The binder in this run covered a mixed surface on a DUF6292 domain-containing protein from Streptosporangiales: an aromatic stretch of helix near the C-terminus, a neighbouring loop and a few polar side chains. The binder was a 115-residue nanobody, numbered here sequentially along its chain. Every structure and outcome below was computed, and none was measured.

Target sequence: MAIRHVEPYTDEWLQQPISYVQQVVELLGDEVADWWEGPCDPRDATLRLTDGTALVWDEESGWRLGTFVSGGRGRHTELTGVRYLGHGLLPRPERVPSALQDARAGVGASSAWRPCYRSHRNCRDGFDVALDFYALA

Starting nanobody: EVQLVESGGGLVQTGDSLRLSCAASGSNIEDIISAWFRQAPGKQRELVARVSDYVRPGYADFAKVRFTISRDTAKQTVYLQMSSLRPEDTAVYYCAVLDDVDAYWGQGTQVTVSS

Here is the predicted structure of the unmutated complex.
């Protein structure tokens, strides 16, 4: 198997998750008031929602929801009342709206327990190849 | 087990069109992302196009005008329609699918575009 080689901590590497997250932003539409990428280690992104909550994605635990406390571009997002949406690291973008509703209701695959799907320190576990499927031209 | 078999490659001349096909088995392509990648000699594999039922197709810059990805879910087949082919499109073209974080690849089909 030929693996596309993207060097960690390059601009290209840092941008890989944005293609995935952007598709979720598009599907949530007007519900997303603002969104940004956070720091790396792990790579993450935040979607600030119009109701005062935020969704955060990170490459270790997937999506989580909570009440927005603080954050901004390049900074870690602080949430209270956190629930993880479940469904892995890269749930199909169209599943995220229903998973969000489940997390709001405290049902389904949602959980207060942080899942550990992978370590961001494992740079060669194939995750970056999966992110390439979401690349935008 | 997911299996992908590409066909439709070959030797063509500049300006020609080709349609690549990818027969998928072991999964439902409507539930996953389908994509074409290519790898030219001495270069890294690069995304050409992707499609799913849930987002509009995405294309690399070089493909936006000249290539179209599509699917026939009844036949479980993914297509890449290539037009106005150029020598720089010469590469092995790989069908690929992504199920969550698990990628599956075909063995590739050679496309060679002569002057």
């Amino acid at each position: 198997m030929a693996i596309r080689h993207v060097e960690p901590y390059t601009d290209e590497w840092l941008q890989q998750p944005i293609s995935y997250v952007q598709q979720v932003v598009e599907l949530l539409g007007d519900e997303v008031a603002d969104w940004w990428e956070g720091p790396c280690d792990p790579r993450d992104a935040t979607l600030r929602l119009t109701d005062g909550t935020a969704l955060v994605w990170d490459e270790e635990s997937g999506w989580r929801l909570g009440t927005f406390v603080s954050g901004g571009r390049g900074r870690h997002t602080e949430l209270t009342g956190v629930r993880y949406l479940g469904h892995g690291l890269l749930p199909r973008p169209e599943r995220v709206p229903s998973a969000l509703q489940d997390a709001r209701a405290g049902v389904g695959a949602s959980s207060a327990w942080r899942p550990c799907y992978r370590s961001h320190r494992n740079c060669r576990d194939g995750f970056d190849v999966a992110l390439d499927f979401y690349a935008l031209a | 087990e997911v299996q992908l078999v590409e066909s439709g490659g070959g030797l063509v001349q500049t300006g020609d069109s080709l349609r690549l096909s990818c027969a998928a088995s072991g999964s439902n392509i409507e539930d996953i992302i389908s994509a074409w990648f290519r790898q030219a000699p001495g270069k890294q594999r690069e995304l050409v196009a992707r499609v799913s039922d849930y987002v509009r197709p995405g294309y690399a810059d070089f493909a936006k005008v000249r290539f179209t990805i599509s699917r026939d879910t009844a036949k479980q087949t993914v297509y890449l329609q290539m037009s106005s082919l150029r020598p720089e499109d010469t590469a092995v073209y790989y069908c690929a699918v992504l199920d969550d974080v698990d990628a599956y690849w075909g063995q590739g089909t050679q496309v060679t575009v002569s002057s």

At the start, the target's F133 lay among binder residues I33, A35, F37, A96, L98, A103 and W105. CDR2 reached across to the target's Y134, L136, Q23, R92 and E94, while CDR3 met its L90 and F127. A script chose the replacements, all in the binder, and each variant was compared with the parent sequence, meaning the best design up to that point.

## Variant 1: R50I and L98D

The predicted outcome of R50I with L98D was a large loss of affinity. In the parent, R50 in CDR2 had rested against the target's Y134 and L136, and L98 in CDR3 against A130 and F133. The variant could not be placed reliably. Burying a charge beside F133 was plausibly costly, though either replacement could have been responsible.

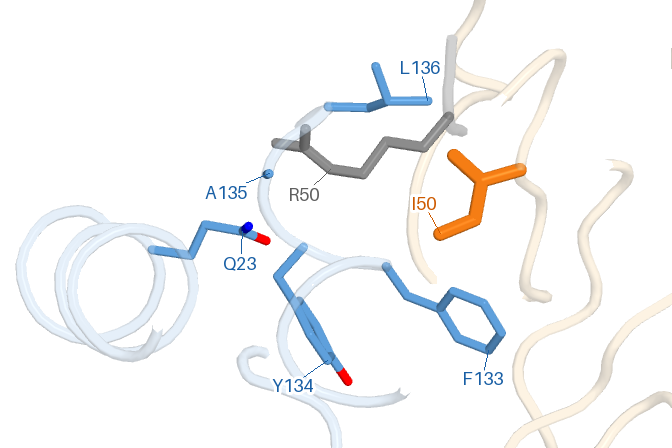
R50I near the target's F133, Y134 and L136, with the old side chain gray, the new one orange and target residues blue. Each close-up shows one of several predicted models, with close polar atoms joined by dashes; some don't hold up in repeat predictions, and the text doesn't count them.

## Variant 2: D100I

D100I was predicted to reduce affinity. D100 in CDR3 had hydrogen-bonded to the backbone of the target's L90, whereas isoleucine only brushed H87 and L90. A new salt bridge from binder R45 to target D132 did not compensate. Exposed backbone in this loop probably needed a polar partner.

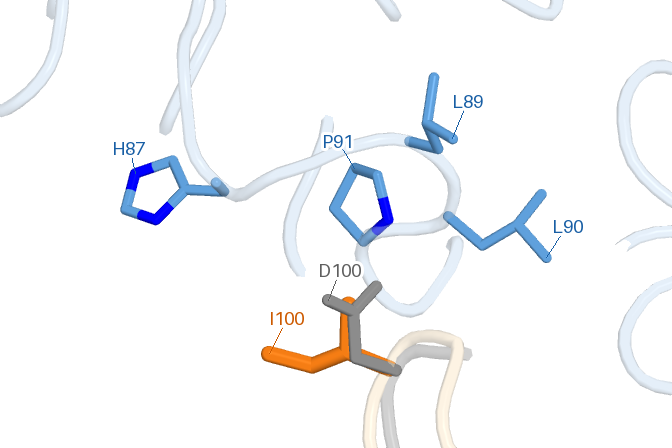
D100I beside the target's H87, L89 and L90.

## Variant 3: R50K and D100H

R50K with D100H was a predicted regression from the parent sequence. K50 kept arginine's contacts and added hydrogen bonds to the backbone of the target's F133 and Y134. H100 leaned on G88 but gave up the bond to L90, a possible cause that this pairing could not isolate.

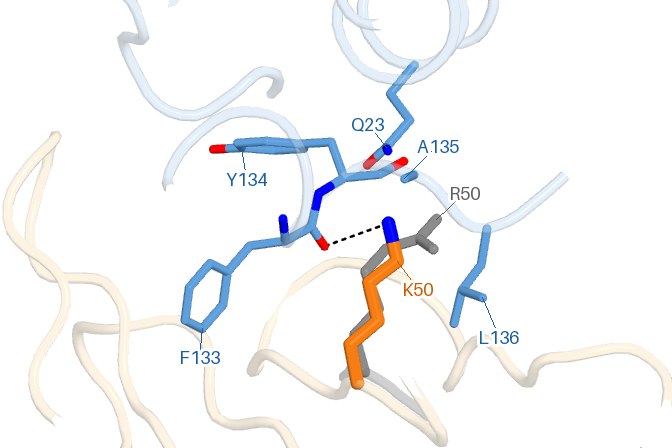
R50K beside the target's F133, Y134 and L136.

## Variant 4: Y59V and A96F

With Y59V and A96F, the binder was expected to hold the target much less firmly. Y59 in CDR2 had only grazed the target's L136, while A96 in CDR3 sat against F133. No dependable arrangement emerged. A ring in place of a methyl group may have crowded F133, although the loss of Y59 could also have mattered.

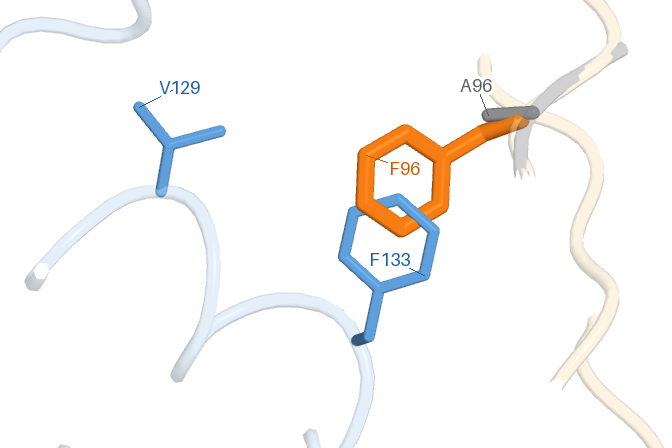
A96F near the target's V129 and F133, with the variant laid onto the earlier design's pose.

## Variant 5: I33V

Carrying I33V, the modelled complex appeared more stable, and this became the parent sequence. I33 in CDR1 had touched the target's F133 and Y134; the shorter valine met R92 instead. Binder L47 now reached F133, S52 hydrogen-bonded to E94, and R45 traded its bond to A2 for contact with M1. Removing one carbon seemed to let the interface settle differently.

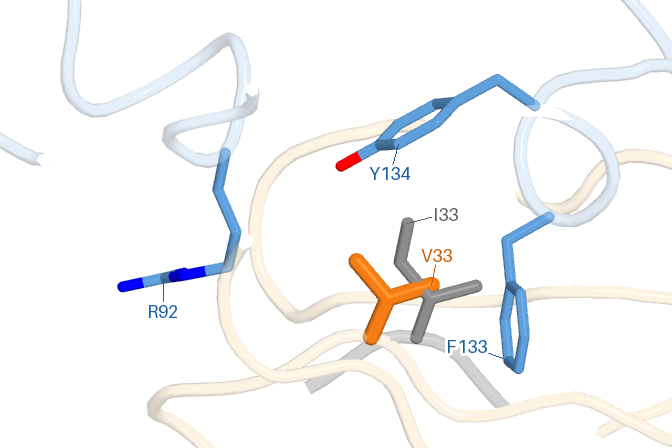
I33V among the target's R92, F133 and Y134.

## Variant 6: S52K

S52K weakened predicted binding. Lysine at this CDR2 position hydrogen-bonded to the target's Q23 in place of E94, and binder L47 lost contact with F133. A positive charge near a glutamate looked attractive, but the short serine apparently fitted better.

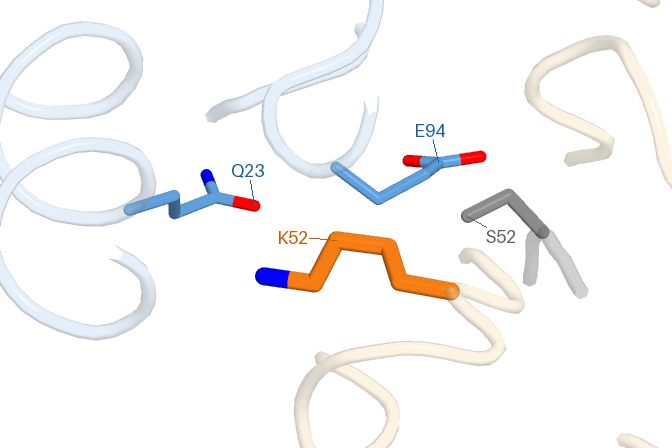
S52K near the target's Q23 and E94.

## Variant 7: R50Y and V101L

For R50Y with V101L, the prediction was a steep drop in affinity. R50 had bonded to the target's Q23 while lying against Y134 and L136, and V101 in CDR3 had nestled among L89, L90, F127 and A130. The variant had no convincing placement, so the effects of losing arginine and enlarging valine remained inseparable.

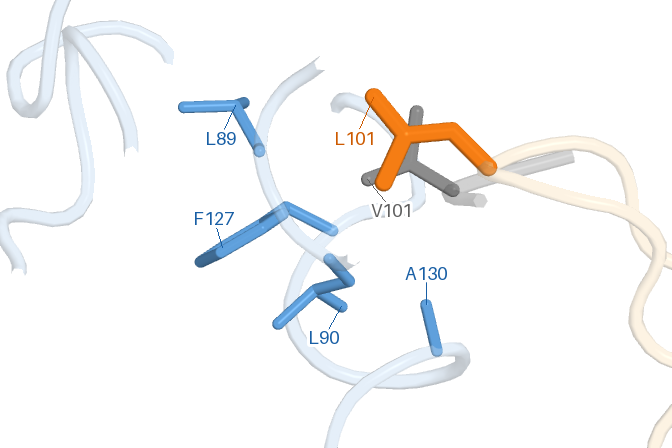
V101L among the target's L89, L90, F127 and A130.

## Variant 8: S52K and G58L

S52K with G58L was predicted to reduce affinity sharply. K52 touched the target's E94 without serine's hydrogen bond. L58 in CDR2 pressed against L136, which glycine had hardly reached, but binder R50 lost that same residue. L47 also left F133, and the backbone of binder D31 lost its bond to R92. The added bulk may have displaced existing contacts.

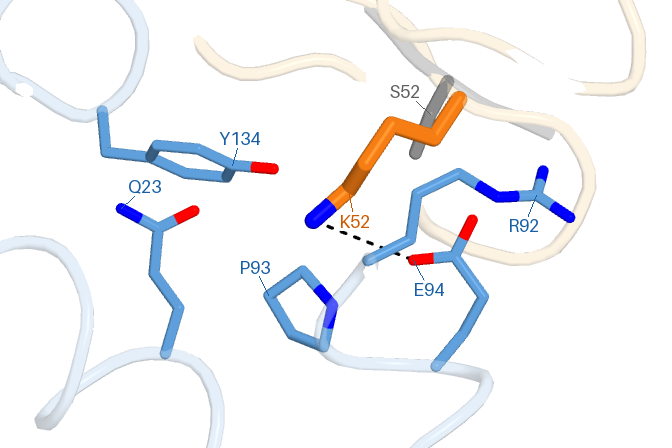
S52K near the target's Q23, R92 and E94.

## Variant 9: S52G and D100Y

S52G with D100Y was a step back in the predictions. G52 bonded through its backbone to the target's R92, while the link to E94 disappeared. D100 had by now bonded to the backbone of both L89 and L90; tyrosine kept the L89 bond and the contact with G88, but lost L90. Either polar loss could have contributed.

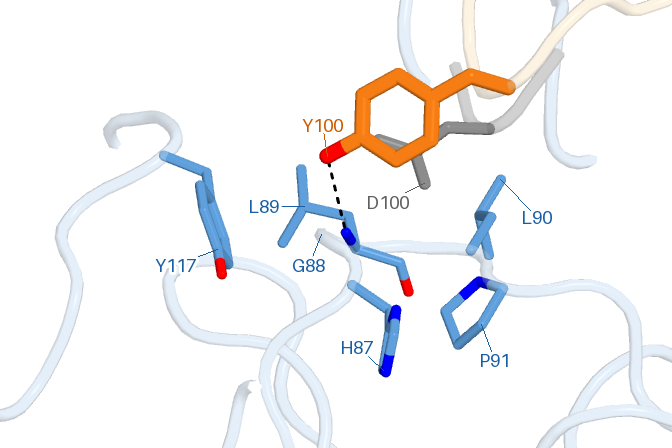
D100Y along the target's G88, L89 and L90.

## Variant 10: Y59K

With Y59K, the modelled binder held the target far less firmly. Tyrosine had only skimmed the target's L136, and lysine made no lasting contact. Binder R50 gained bonds to the backbone of Y134 and A135 but left L136, while L47 lost F133 and S52 lost E94. Y59 may therefore have supported the residues that did the binding.

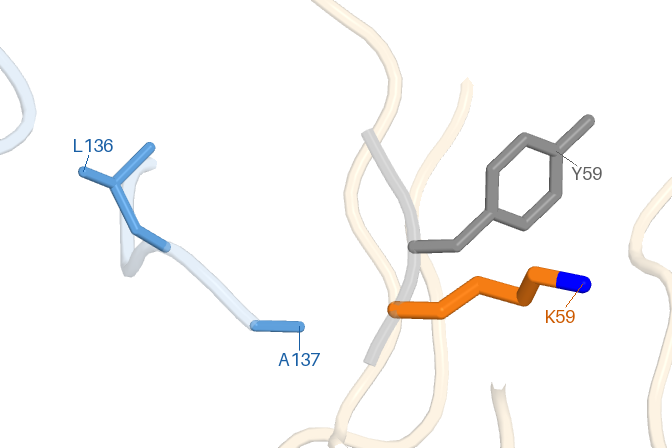
Y59K near the target's L136 and A137.

## Variant 11: D53L and Y54G

Carrying D53L and Y54G, the complex was computed to be more stable, and both CDR2 replacements were kept. L53, like the aspartate, stayed at the fringe of the target's E94. G54 gave up tyrosine's contact with E94 and just grazed L27. These contacts did not explain the gain. Removing a negative charge near E94 or freeing the loop with glycine might have helped.

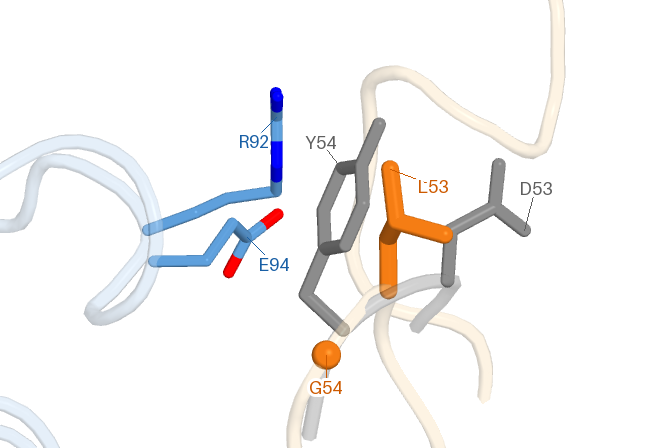
D53L and Y54G near the target's R92 and E94.

## Variant 12: A96T

A96T greatly weakened predicted binding. Threonine still touched the target's F133, but binder W105 no longer did, and R50 lost L136. Even this modest, branched addition seemed too much for the space around the ring.

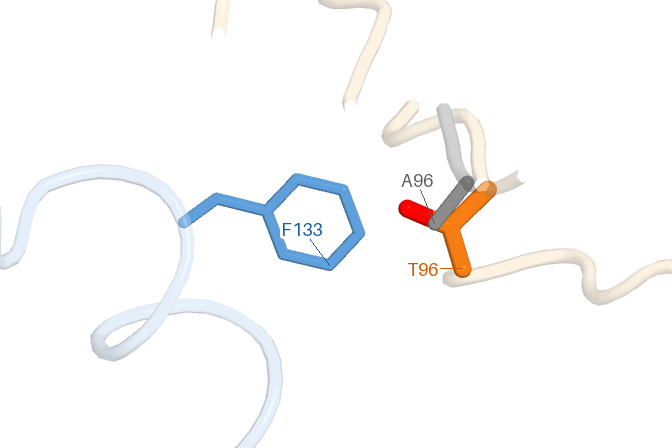
A96T beside the target's F133.

## Variant 13: L98F

L98F brought a large predicted loss of affinity. Phenylalanine kept leucine's contacts with the target's A130 and F133 and added L90 and Y134. However, binder D100 lost G88 and its bond to the L89 backbone, and R45 left M1. The larger ring probably disturbed CDR3's seating on the target loop.

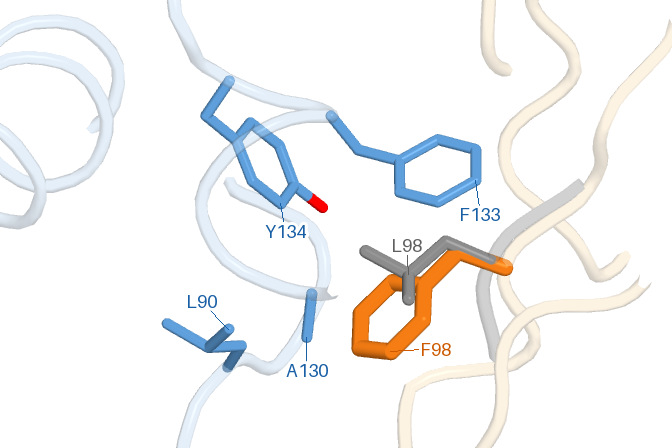
L98F among the target's L90, A130, F133 and Y134.

## Variant 14: R50K and L53P

R50K with L53P was expected to lower affinity. K50 bonded to the target's Q23 and kept L136 but lost Y134. P53 met R92, where leucine had hovered near E94. The missing aromatic contact or proline's constraint on the loop could each have been the cause.

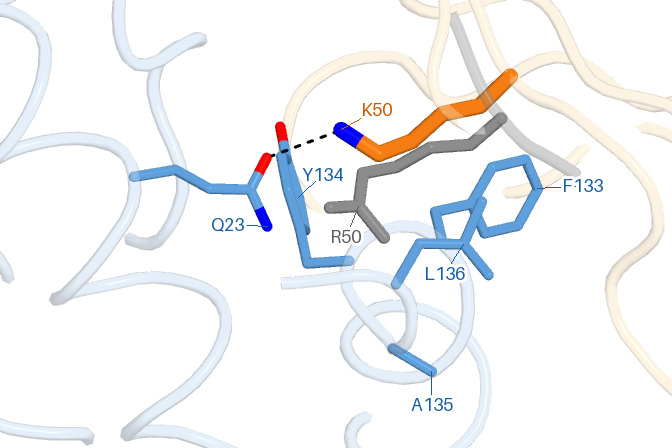
R50K near the target's Q23, Y134 and L136.

## Variant 15: S52R and G58V

S52R with G58V fell behind the parent sequence in predicted binding. Serine had been only marginally in contact with the target's E94 in this parent; arginine formed a salt bridge with it, bonded to Q23 and touched P93. V58 reached L136, but binder R50 lost it, as in the G58L variant, and V101 lost A130. The new contacts apparently did not repay those losses.

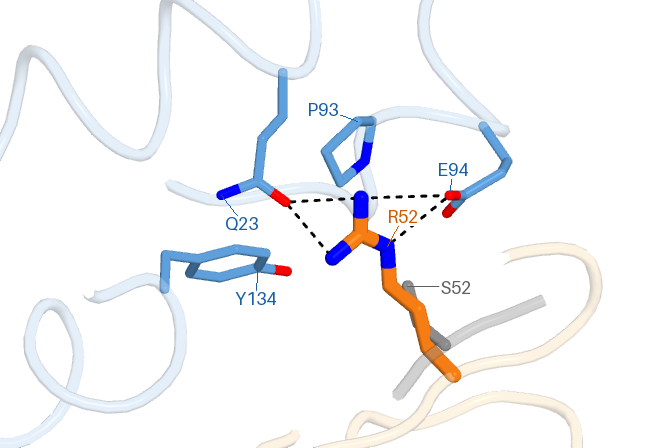
S52R among the target's Q23, P93 and E94.

## Variant 16: I32L and V55I

With I32L and V55I, the binder was predicted to grip the target more firmly, and both were carried forward. Position 32 in CDR1 remained at the edge of the target's R92. In CDR2, V55 had loosely bordered Q23, L27, P93 and E94, whereas isoleucine settled against L27. That hydrophobic contact was a plausible reason, though neither replacement was tested alone.

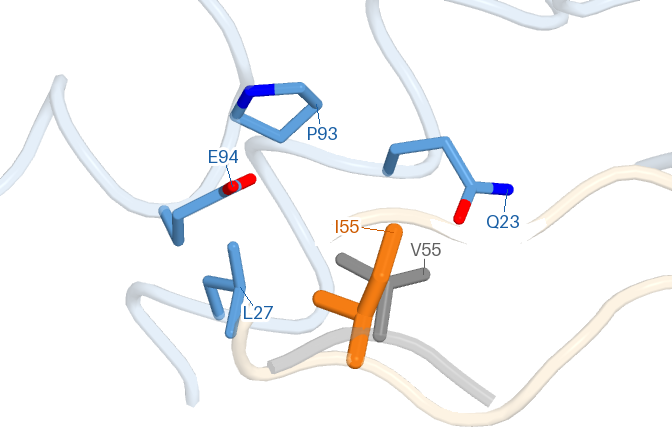
V55I near the target's Q23, L27, P93 and E94.

## Variant 17: A96I and D100Y

Carrying A96I and D100Y, the modelled complex appeared far less stable. The pair enlarged the alanine against the target's F133 and removed the aspartate bonded to the L89 and L90 backbone. The binder found no reliable position, consistent with earlier losses at both sites.

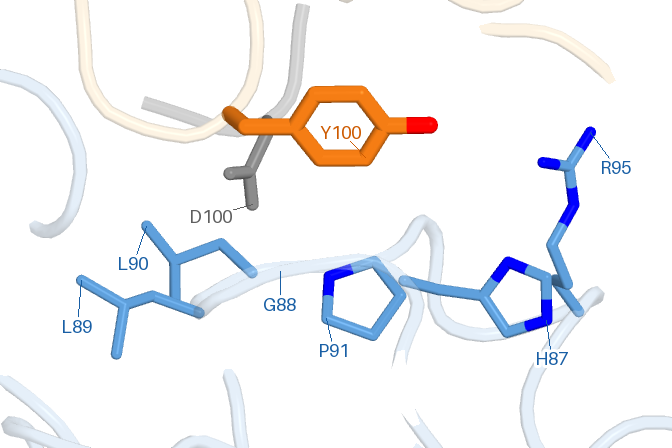
D100Y near the target's G88, L89 and L90.

## Variant 18: S52N and L98R

S52N with L98R severely weakened predicted binding. N52 kept serine's bond to the target's E94 and added Q23. R98 retained F133 but lost A130, binder L47 left F133, and D100 lost G88 and L89. This resembled the disturbance from L98F, suggesting a poor fit at position 98, although S52N could have contributed.

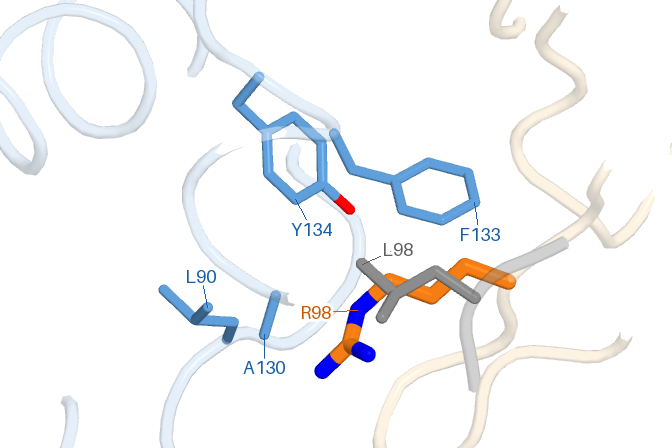
L98R among the target's L90, A130, F133 and Y134.

## What the predictions favored

The best design was variant 16, carrying I32L, I33V, D53L, Y54G and V55I. Its predicted binding was far better than at the start, and its interface was modelled with confidence.

Final nanobody: EVQLVESGGGLVQTGDSLRLSCAASGSNIEDLVSAWFRQAPGKQRELVARVSLGIRPGYADFAKVRFTISRDTAKQTVYLQMSSLRPEDTAVYYCAVLDDVDAYWGQGTQVTVSS

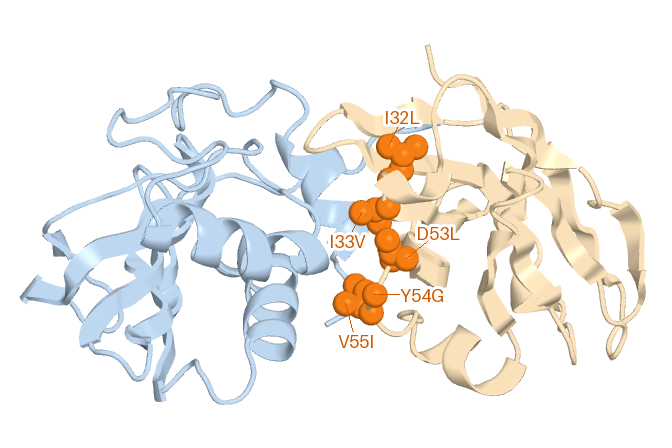
The final complex, with the target pale blue, the binder pale orange and side chains that differ from the start as orange spheres.

The predictions favored a close, largely hydrophobic enclosure for the target's F133, built from binder A35, F37, L47, A96, L98, A103 and W105. Alanine suited position 96 and leucine position 98; every variant with a larger or charged residue at either fared much worse. Along the target's L89 and L90, they favored aspartate at 100 to bond with the backbone, with V101 alongside covering nonpolar side chains.

Toward the target's Y134 and L136, the favored arrangement kept R50, G58 and Y59, although replacements at 50 and 58 were only tried in pairs. Near R92 and E94, it had valine at 33 and a small, polar serine at 52. Leucine at 53, glycine at 54 and isoleucine at 55, against the target's L27, were favored too, with individual credit uncertain.

The things to avoid, on these predictions, were crowding F133, giving up the backbone bonds at position 100, and adding long or bulky side chains whose new contacts came at the expense of their neighbours' fit.